Sequential edits to an antibody Fv against a DUF86 domain-containing protein

The target is a DUF86 domain-containing protein from the bacterium Weissella confusa, and the sequence used may be a single domain of it. The binder is an antibody Fv, a heavy and a light variable domain, and both chains are numbered sequentially from their first residue. Structures and binding outcomes alike are computed predictions; nothing here is measured.

Target sequence: MGEKLTNRPALSLILQYIDEANRTGEEARNDFAVFVQTATYYNSISMNIMTIGELVAQLSTNLKNLYTDIPWKQIIGMRNYFAHGYRVMTPADIWETYKSDLPALATVVNRILEETDAELLDAIADGRTHA

Starting design: VH: EVQLVQSGAEVKKPGASVKVSCKASGYTFTRYFIYWVRQAPGQGLEWIGEILPQNGITNFNEKFKSRATLTVDTSTSTAYLELSSLRSEDTAVYYCARGAPGAYWGQGTLVTVSS VL: DIQMTQSPSSLSASVGDRVTITCKASQNIDDSVAWFQQKPGKAPKGLIRSASILESGVPSRFSGSGSGTDFTLTISSLQPEDFATYYCQQHDYRPRTFGQGTKVEIK

Co-folded model of the target and the binder:
Amino acid sequence: MGEKLTNRPALSLILQYIDEANRTGEEARNDFAVFVQTATYYNSISMNIMTIGELVAQLSTNLKNLYTDIPWKQIIGMRNYFAHGYRVMTPADIWETYKSDLPALATVVNRILEETDAELLDAIADGRTHA
Amino acid sequence: EVQLVQSGAEVKKPGASVKVSCKASGYTFTRYFIYWVRQAPGQGLEWIGEILPQNGITNFNEKFKSRATLTVDTSTSTAYLELSSLRSEDTAVYYCARGAPGAYWGQGTLVTVSS
Amino acid sequence: DIQMTQSPSSLSASVGDRVTITCKASQNIDDSVAWFQQKPGKAPKGLIRSASILESGVPSRFSGSGSGTDFTLTISSLQPEDFATYYCQQHDYRPRTFGQGTKVEIK
């Protein structure tokens, strides 16, 4: 229904949204005090984090099971946190995700794209459907 | 072919610091987390933290965050754990391990803290 | 932090027995469990990742199953070299956490 992405397009978009978050962080001069006091910056990056969580949720289970370096469930959960409103991420939480989780995710995603042939990557799907 | 070779045993007094090395070979060092785990005598495994060499990103078990420092030297493919303010309960074998895929561990480094 | 609880904490079994070790997570971690074997005086060795995926070189008598919160490591026909302590570990959340271990004694 909503069109579901296969692994390669989802990984590429994850990198794109991490790049967007990096541009926002650079505008804040990568300064914690500037970031946590500036709603424009942390709201922009929080939207990137939510979108990245949605994209990670679309990655196949088989892919995530090969690359256990990343705490996939924790990253996906940040999407749910925003969507479900149970607990609001503070600007400090968003900063920590931006400074730590996003760069680590980018490194692993780039590694996946370098190590796995595009056709094999798409064949690793594990119950995802494109209806 | 993946190998992680750790530095030798250390004997330290309480209050000192120790720095354990972990030299990696057989893979692209910068692209994989290095984990640090310890095991006190007769006890189970305890995760200390991890570092991603490409960008120096670290994550710690909160128990160790104030006393542990993780670093890497990418020119020698070596990761380091430094633990400060040592106590007798820090006596343990300290292991480095490479992140997935695979499960590769160093041979362990015994750190003994005694007065 | 995700707490991982193993049972039993130790067991004795004869060569050829089917041995089952369980691990319970304090919250849903999908299939993000690894199993490790540690023999006395040696570093841990990875057996299984992602609940059921056997690591390279691990004998086929080892298998894993489970998802959500309940996980099982099974040794289908215990061998003398399987005397060891076994640990589960979750890898879905930081900090990564281990179970307390299960010591398997042959006899």

The site combines helical residues, among them Asn65, Lys73, Gln74, Ser100, Ala104, Thr107, Arg111 and Glu114, with a loop running from Thr68 to Pro71. It is a mixed surface: charged at Lys73, Arg111, Glu114 and Glu115, and less polar at Pro71, Pro103 and Ala104. In the starting model the heavy chain covers the stretch from Ser100 to Glu115, while the light chain covers Asn65 to Gln74. Each mutant below is built on the incumbent, the best design so far, and compared with it.

1. The first mutant is light R49W + light Y93Q, and it is a far poorer predicted binder than the starting design, which stays the incumbent. Arg49, a framework residue, uses its side chain to hydrogen-bond the backbone of target Asn65; Tyr93, in CDR-L3, lies against target Lys73 and Gln74. The mutant cannot be placed reliably on the target. Losing the arginine's charge and the tyrosine's ring may both matter, but the pair cannot be separated.

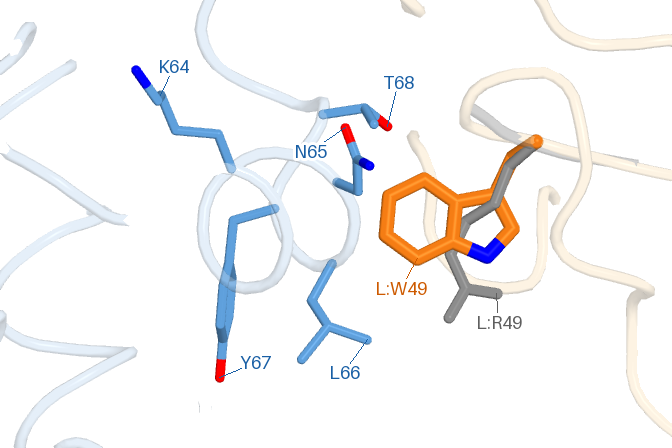
Light R49W laid onto the earlier design's pose, with the old side chain gray, the new one orange and target residues, including Asn65 and Thr68, blue. The close-ups each come from a single predicted structure, whose polar contacts are dashed; only those that persist from model to model count as bonds in the text.

2. The next mutant carries one edit, light S50L. The modelled interface deteriorates greatly, and the edit is dropped. Ser50, in CDR-L2, touches target Asn65 and hydrogen-bonds its backbone through the side chain. Leucine is bulkier and has no hydroxyl to make that bond, which probably explains why no trustworthy placement emerges.

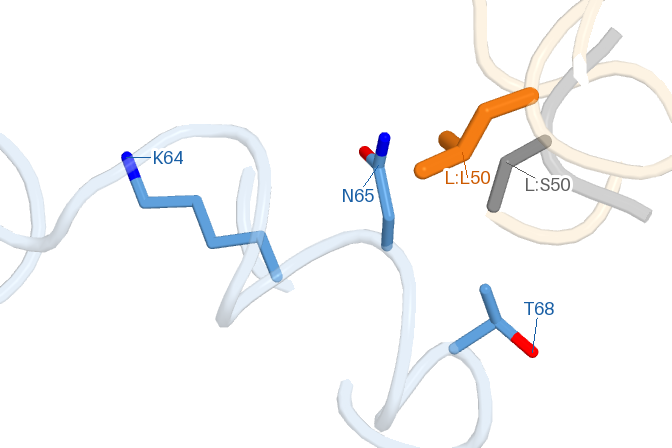
Light S50L, shown beside target residues Lys64, Asn65 and Thr68.

3. Heavy F33N + heavy L52V is predicted to bind much more weakly than the incumbent, which is unchanged. Phe33 (CDR-H1) rests on target Asp69 and Ala104, and Leu52 (CDR-H2) on Ala104 and Thr107. Both edits shrink nonpolar side chains, and asparagine also adds polarity, so lost nonpolar contact is a likely reason. The model offers no dependable pose to confirm it, nor to say which edit does the harm.

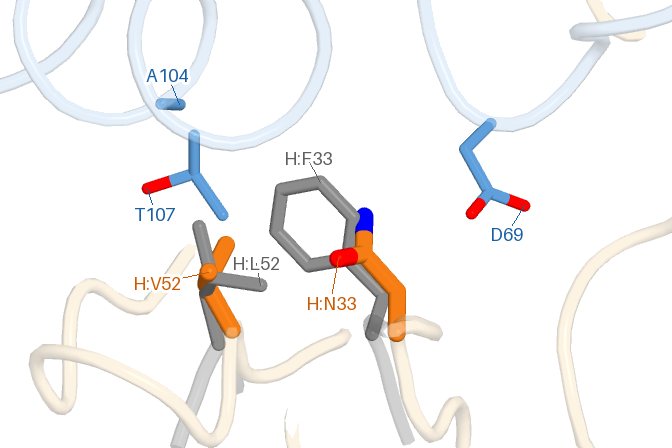
Heavy L52V and heavy F33N, shown with target residues Asp69, Ala104 and Thr107.

4. In heavy G99K + light Y93R, the outcome is a large predicted loss, and neither edit is kept. Gly99, in CDR-H3, only grazes target Asp69, whereas light Tyr93 has real contact with Lys73 and Gln74. Arginine at 93 removes the ring and brings a positive charge towards Lys73, a plausible source of repulsion. Again the pose is unreliable, and the lysine at 99 cannot be judged alone.

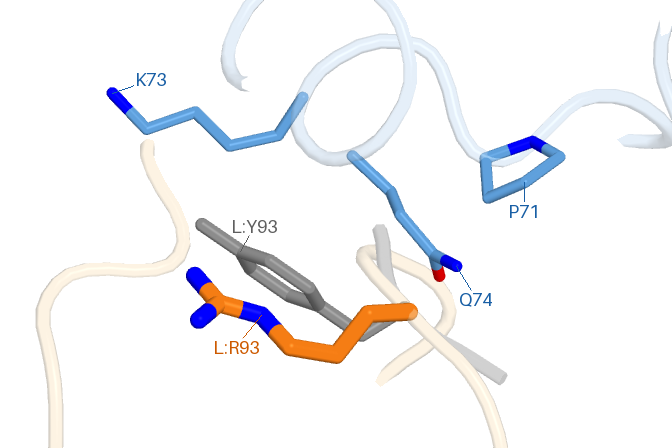
Light Y93R laid onto the earlier design's pose, near target residues Pro71, Lys73 and Gln74.

5. Light R49H + light Y93R is also a far poorer predicted binder than the incumbent. Arg49 again gives up its side-chain hydrogen bond to the Asn65 backbone, this time for a shorter histidine that is mostly uncharged at neutral pH. Tyr93 again gives way to arginine beside Lys73. Either change could contribute, and no settled pose shows which dominates.

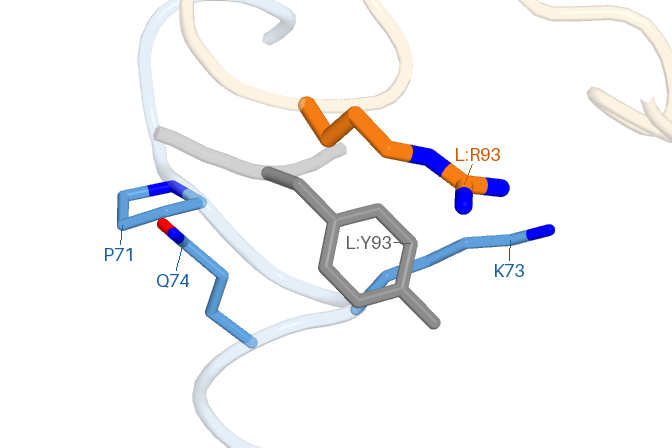
Light Y93R, shown with target residues Pro71, Lys73 and Gln74.

6. With heavy I57V alone, the modelled interface improves plainly, so Val57 is carried forward in the new incumbent. The residue sits in CDR-H2 against target Ser100 and Pro103, and it touches the same two residues before and after. Valine is one carbon smaller but still aliphatic; a slightly better fit is a reasonable inference, though the contacts themselves do not show it.

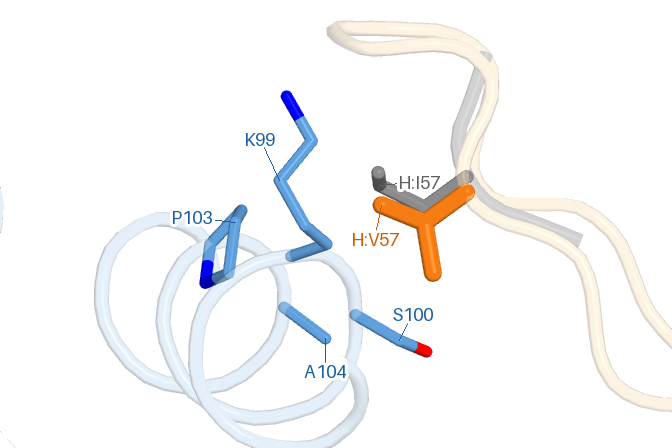
Heavy I57V, shown with target residues Lys99, Ser100, Pro103 and Ala104.

7. Heavy Y32W, tested on the Val57 design, is predicted to bind far more weakly and is rejected. Position 32, in CDR-H1, lies on target Arg111 with either residue. Tryptophan keeps an aromatic face but is larger and lacks tyrosine's hydroxyl, which may be why it suits this spot less. The model also loses a salt bridge between light Arg94 and target Asp101.

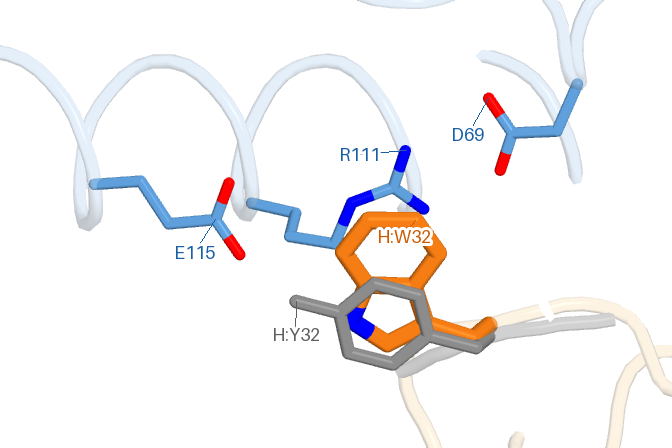
Heavy Y32W, shown with target residues Asp69, Arg111 and Glu115.

8. Heavy R31I + heavy Y32L brings a large deterioration in the modelled interface, and the incumbent stands. Arg31 pairs its charge with target Glu114 and also bonds Arg111 through its backbone, while Tyr32 lies on Arg111. Isoleucine cannot form the salt bridge, and leucine has neither ring nor hydroxyl. Those losses are the likely cause, though the mutant has no reliable pose and the edits come as a pair.

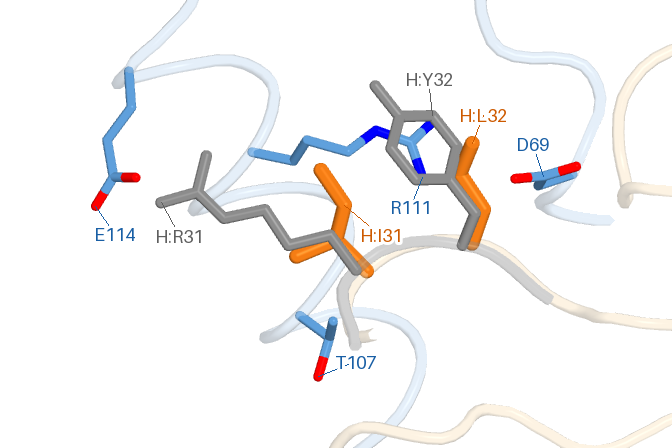
Heavy R31I and heavy Y32L laid onto the earlier design's pose, near target residues Thr107, Arg111 and Glu114.

9. Heavy N59D gives a predicted loss, plain but smaller than the one before, and is not retained. Asn59, in CDR-H2, merely brushes target Ser100, and aspartate keeps no lasting contact there. Nearby, heavy Asn55 loses its hydrogen bond to Thr107. The added negative charge may disturb this edge of the interface.

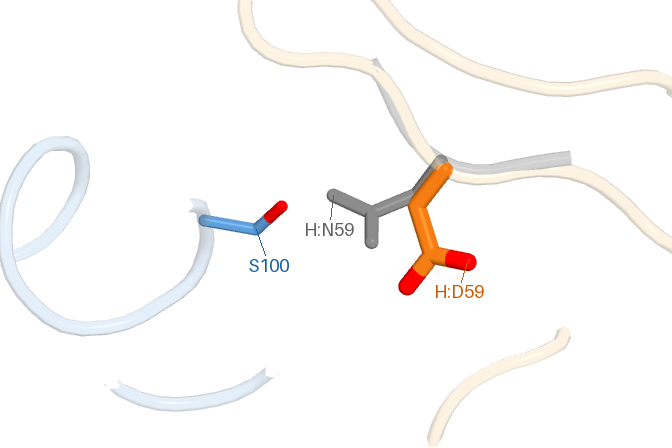
Heavy N59D, shown with target residue Ser100.

10. Heavy G99R + light R96W is a better predicted binder than the incumbent, and both edits are carried forward. In CDR-L3, Arg96 had used its side chain to hydrogen-bond the backbone of target Thr68 and Asp69; Trp96 instead lies against Pro71, a pairing of nonpolar surfaces that may favor the change. Arg99, in CDR-H3, makes only slight contact with Thr68. Light Asp92 also trades a hydrogen bond to the Lys73 backbone for a salt bridge with Lys73. The gain belongs to the pair.

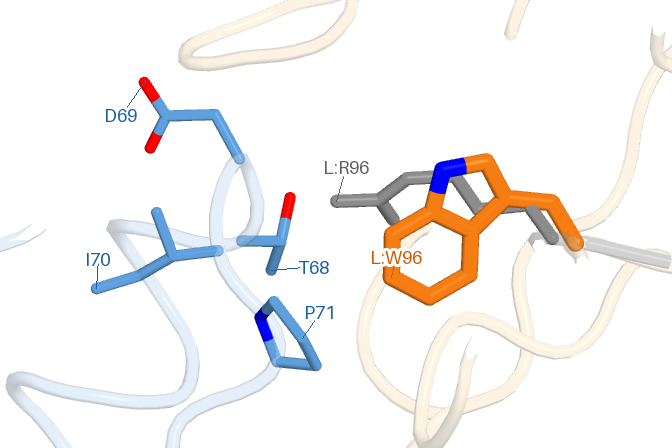
Light R96W, shown with target residues Thr68, Asp69, Ile70 and Pro71.

11. Light R94W, made on that design, is predicted to bind much more weakly, and Arg94 stays. This CDR-L3 residue touches target Pro71 and bonds Gln74 through its backbone, and tryptophan does both as well. Light Arg49 even gains a hydrogen bond to the Asn65 backbone. The contacts therefore do not explain the loss.

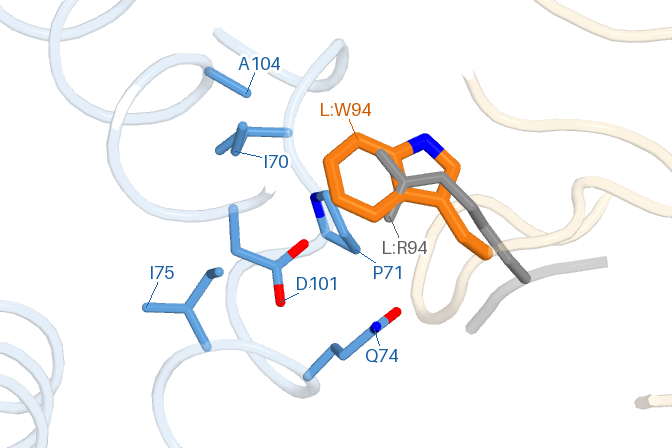
Light R94W, shown with target residues including Pro71, Gln74 and Asp101.

12. For heavy F33K + light R49L, the prediction is a large loss, and the incumbent holds. Phe33 now rests on target Ala104 alone, and Arg49 has only light contact with Asn65, Leu66 and Thr68. Lysine puts a charge where a ring met a small nonpolar residue, a probable mismatch. The pose is not dependable, so leucine's share is unknown.

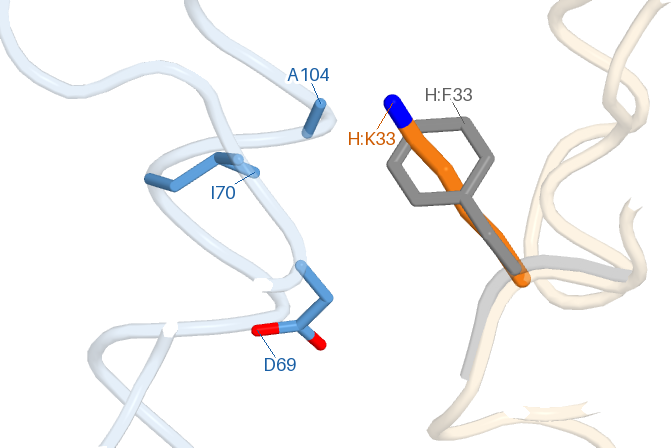
Heavy F33K laid onto the earlier design's pose, near target residues Asp69, Ile70 and Ala104.

13. Heavy Y32R + light W96Y is a far poorer predicted binder, and neither edit survives. In the incumbent, Tyr32 covers target Arg111 and hydrogen-bonds Glu115, while Trp96 lies on Pro71. Arginine at 32 loses the ring and sets like charge near Arg111, a likely penalty. With no trustworthy pose, the effect of tyrosine at 96 stays open.

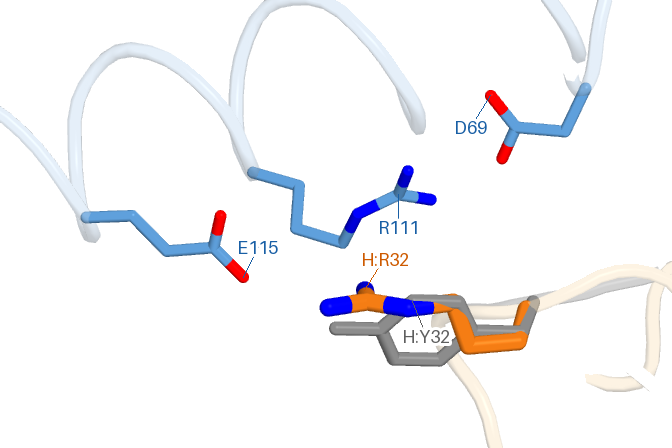
Heavy Y32R laid onto the earlier design's pose, near target residues Asp69, Arg111 and Glu115.

14. Heavy F33M + heavy A100L also makes the modelled interface deteriorate greatly, leaving the incumbent in place. Phe33 meets target Ala104, and Ala100, in CDR-H3, sits on Thr68 and Asp69. Methionine is nonpolar but not aromatic, and leucine is bulkier than alanine; either may upset the fit. No reliable pose tells them apart.

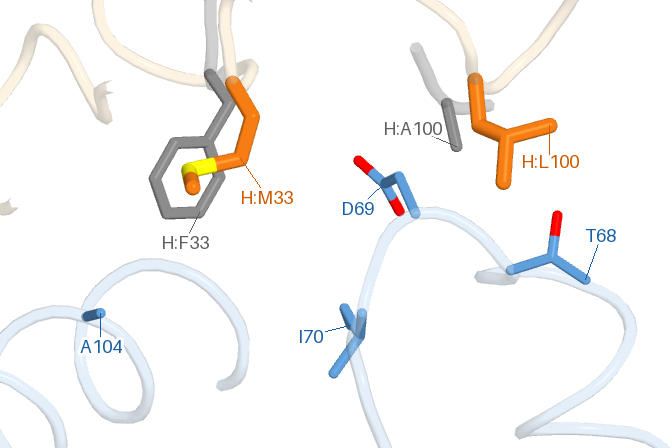
Heavy A100L and heavy F33M, shown with target residues Thr68, Asp69, Ile70 and Ala104.

15. Heavy Y32D + heavy N55T is predicted to bind far more weakly than the incumbent. Asp32 still touches target Arg111 and gains a salt bridge with it, but it also stands near Glu115, where like charges should repel. Thr55, in CDR-H2, settles on Pro103, which Asn55 only skimmed, and heavy Arg31 and Gln54 gain contact with Thr107. These additions do not rescue the pair.

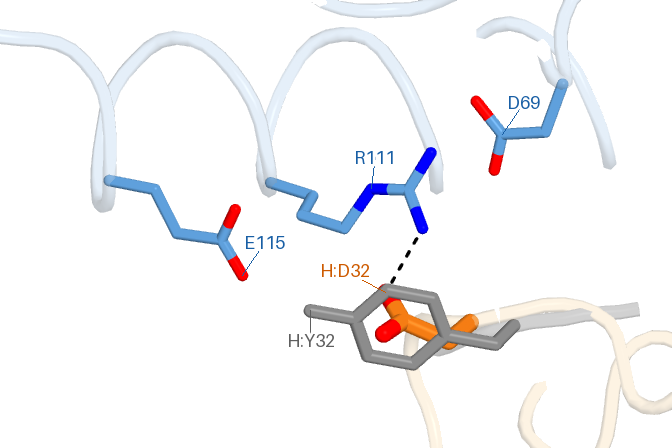
Heavy Y32D, shown with target residues Asp69, Arg111 and Glu115.

16. Heavy T30N + light S50A yields a plain predicted loss and is set aside. Ala50 still touches target Asn65 but has no hydroxyl to bond its backbone, which probably costs something even though light Arg49 gains a bond there. Thr30, in CDR-H1, only skims Thr107, and asparagine loses even that, so its part is uncertain.

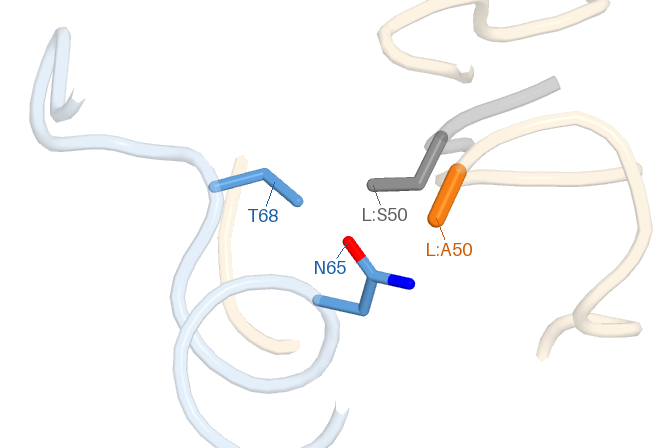
Light S50A, shown with target residues Asn65 and Thr68.

17. Heavy R31K + heavy P101S is a better predicted binder than the incumbent, and both edits are adopted. Lys31 keeps the positive charge, the salt bridge with target Glu114 and the backbone hydrogen bond to Arg111. Ser101, in CDR-H3, loses a faint contact with Arg111. Elsewhere, heavy Ala100 leaves Asp69 and light Arg94 loses its backbone bond to Gln74, so the contacts do not explain the gain.

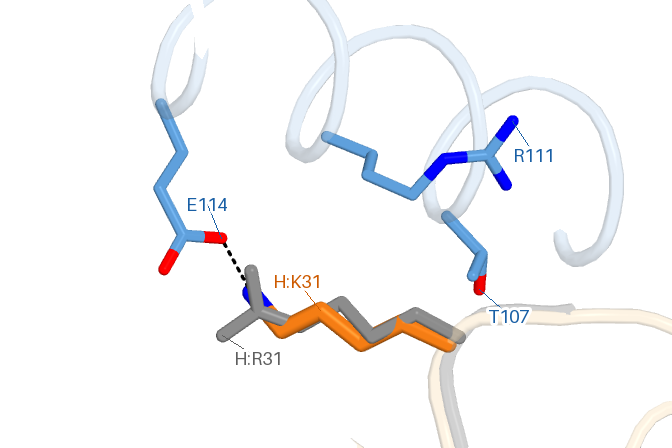
Heavy R31K, shown with target residues Thr107, Arg111 and Glu114.

This last mutant is the best design overall and a far better predicted binder than the start. It carries heavy R31K, I57V, G99R and P101S, and light R96W.

Final design: VH: EVQLVQSGAEVKKPGASVKVSCKASGYTFTKYFIYWVRQAPGQGLEWIGEILPQNGVTNFNEKFKSRATLTVDTSTSTAYLELSSLRSEDTAVYYCARRASGAYWGQGTLVTVSS VL: DIQMTQSPSSLSASVGDRVTITCKASQNIDDSVAWFQQKPGKAPKGLIRSASILESGVPSRFSGSGSGTDFTLTISSLQPEDFATYYCQQHDYRPWTFGQGTKVEIK

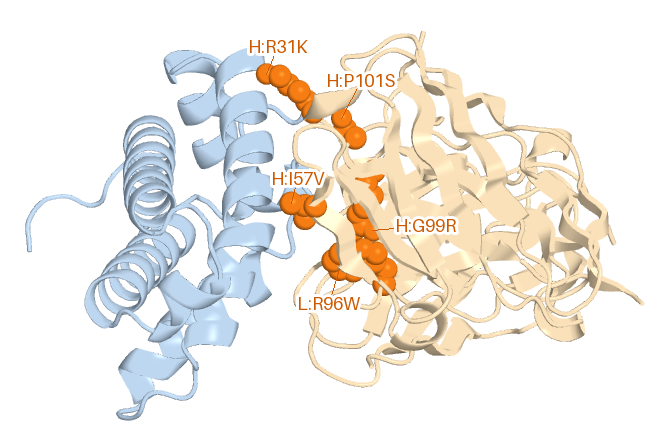
The whole final complex, with the target pale blue, the binder pale orange and the side chains that differ from the start as orange spheres.

On the heavy chain, the predictions favor a positive charge at 31 to meet target Glu114, and tyrosine at 32 to cover Arg111 and reach Glu115. Tryptophan fails there alone; leucine, arginine and aspartate fail only in pairs. Phenylalanine at 33 suits Ala104, though its replacements were always paired. Valine is favored over isoleucine at 57, near Ser100, and a negative charge at 59 is best avoided.

On the light chain, the small, hydroxyl-bearing serine at 50 suits Asn65: leucine alone is much worse, and alanine, in a pair, is worse. Arg94 should stay, for reasons the contacts do not reveal. Keeping Arg49, and an aromatic Tyr93 beside Lys73 and Gln74, is the safer choice, although neither was tested alone. Acidic residues at 30 and 92 pair with Lys73 in the final model. Tryptophan at 96 places nonpolar surface on Pro71, but its benefit is not separated from that of heavy Arg99, just as the gain from Lys31 is not separated from that of Ser101.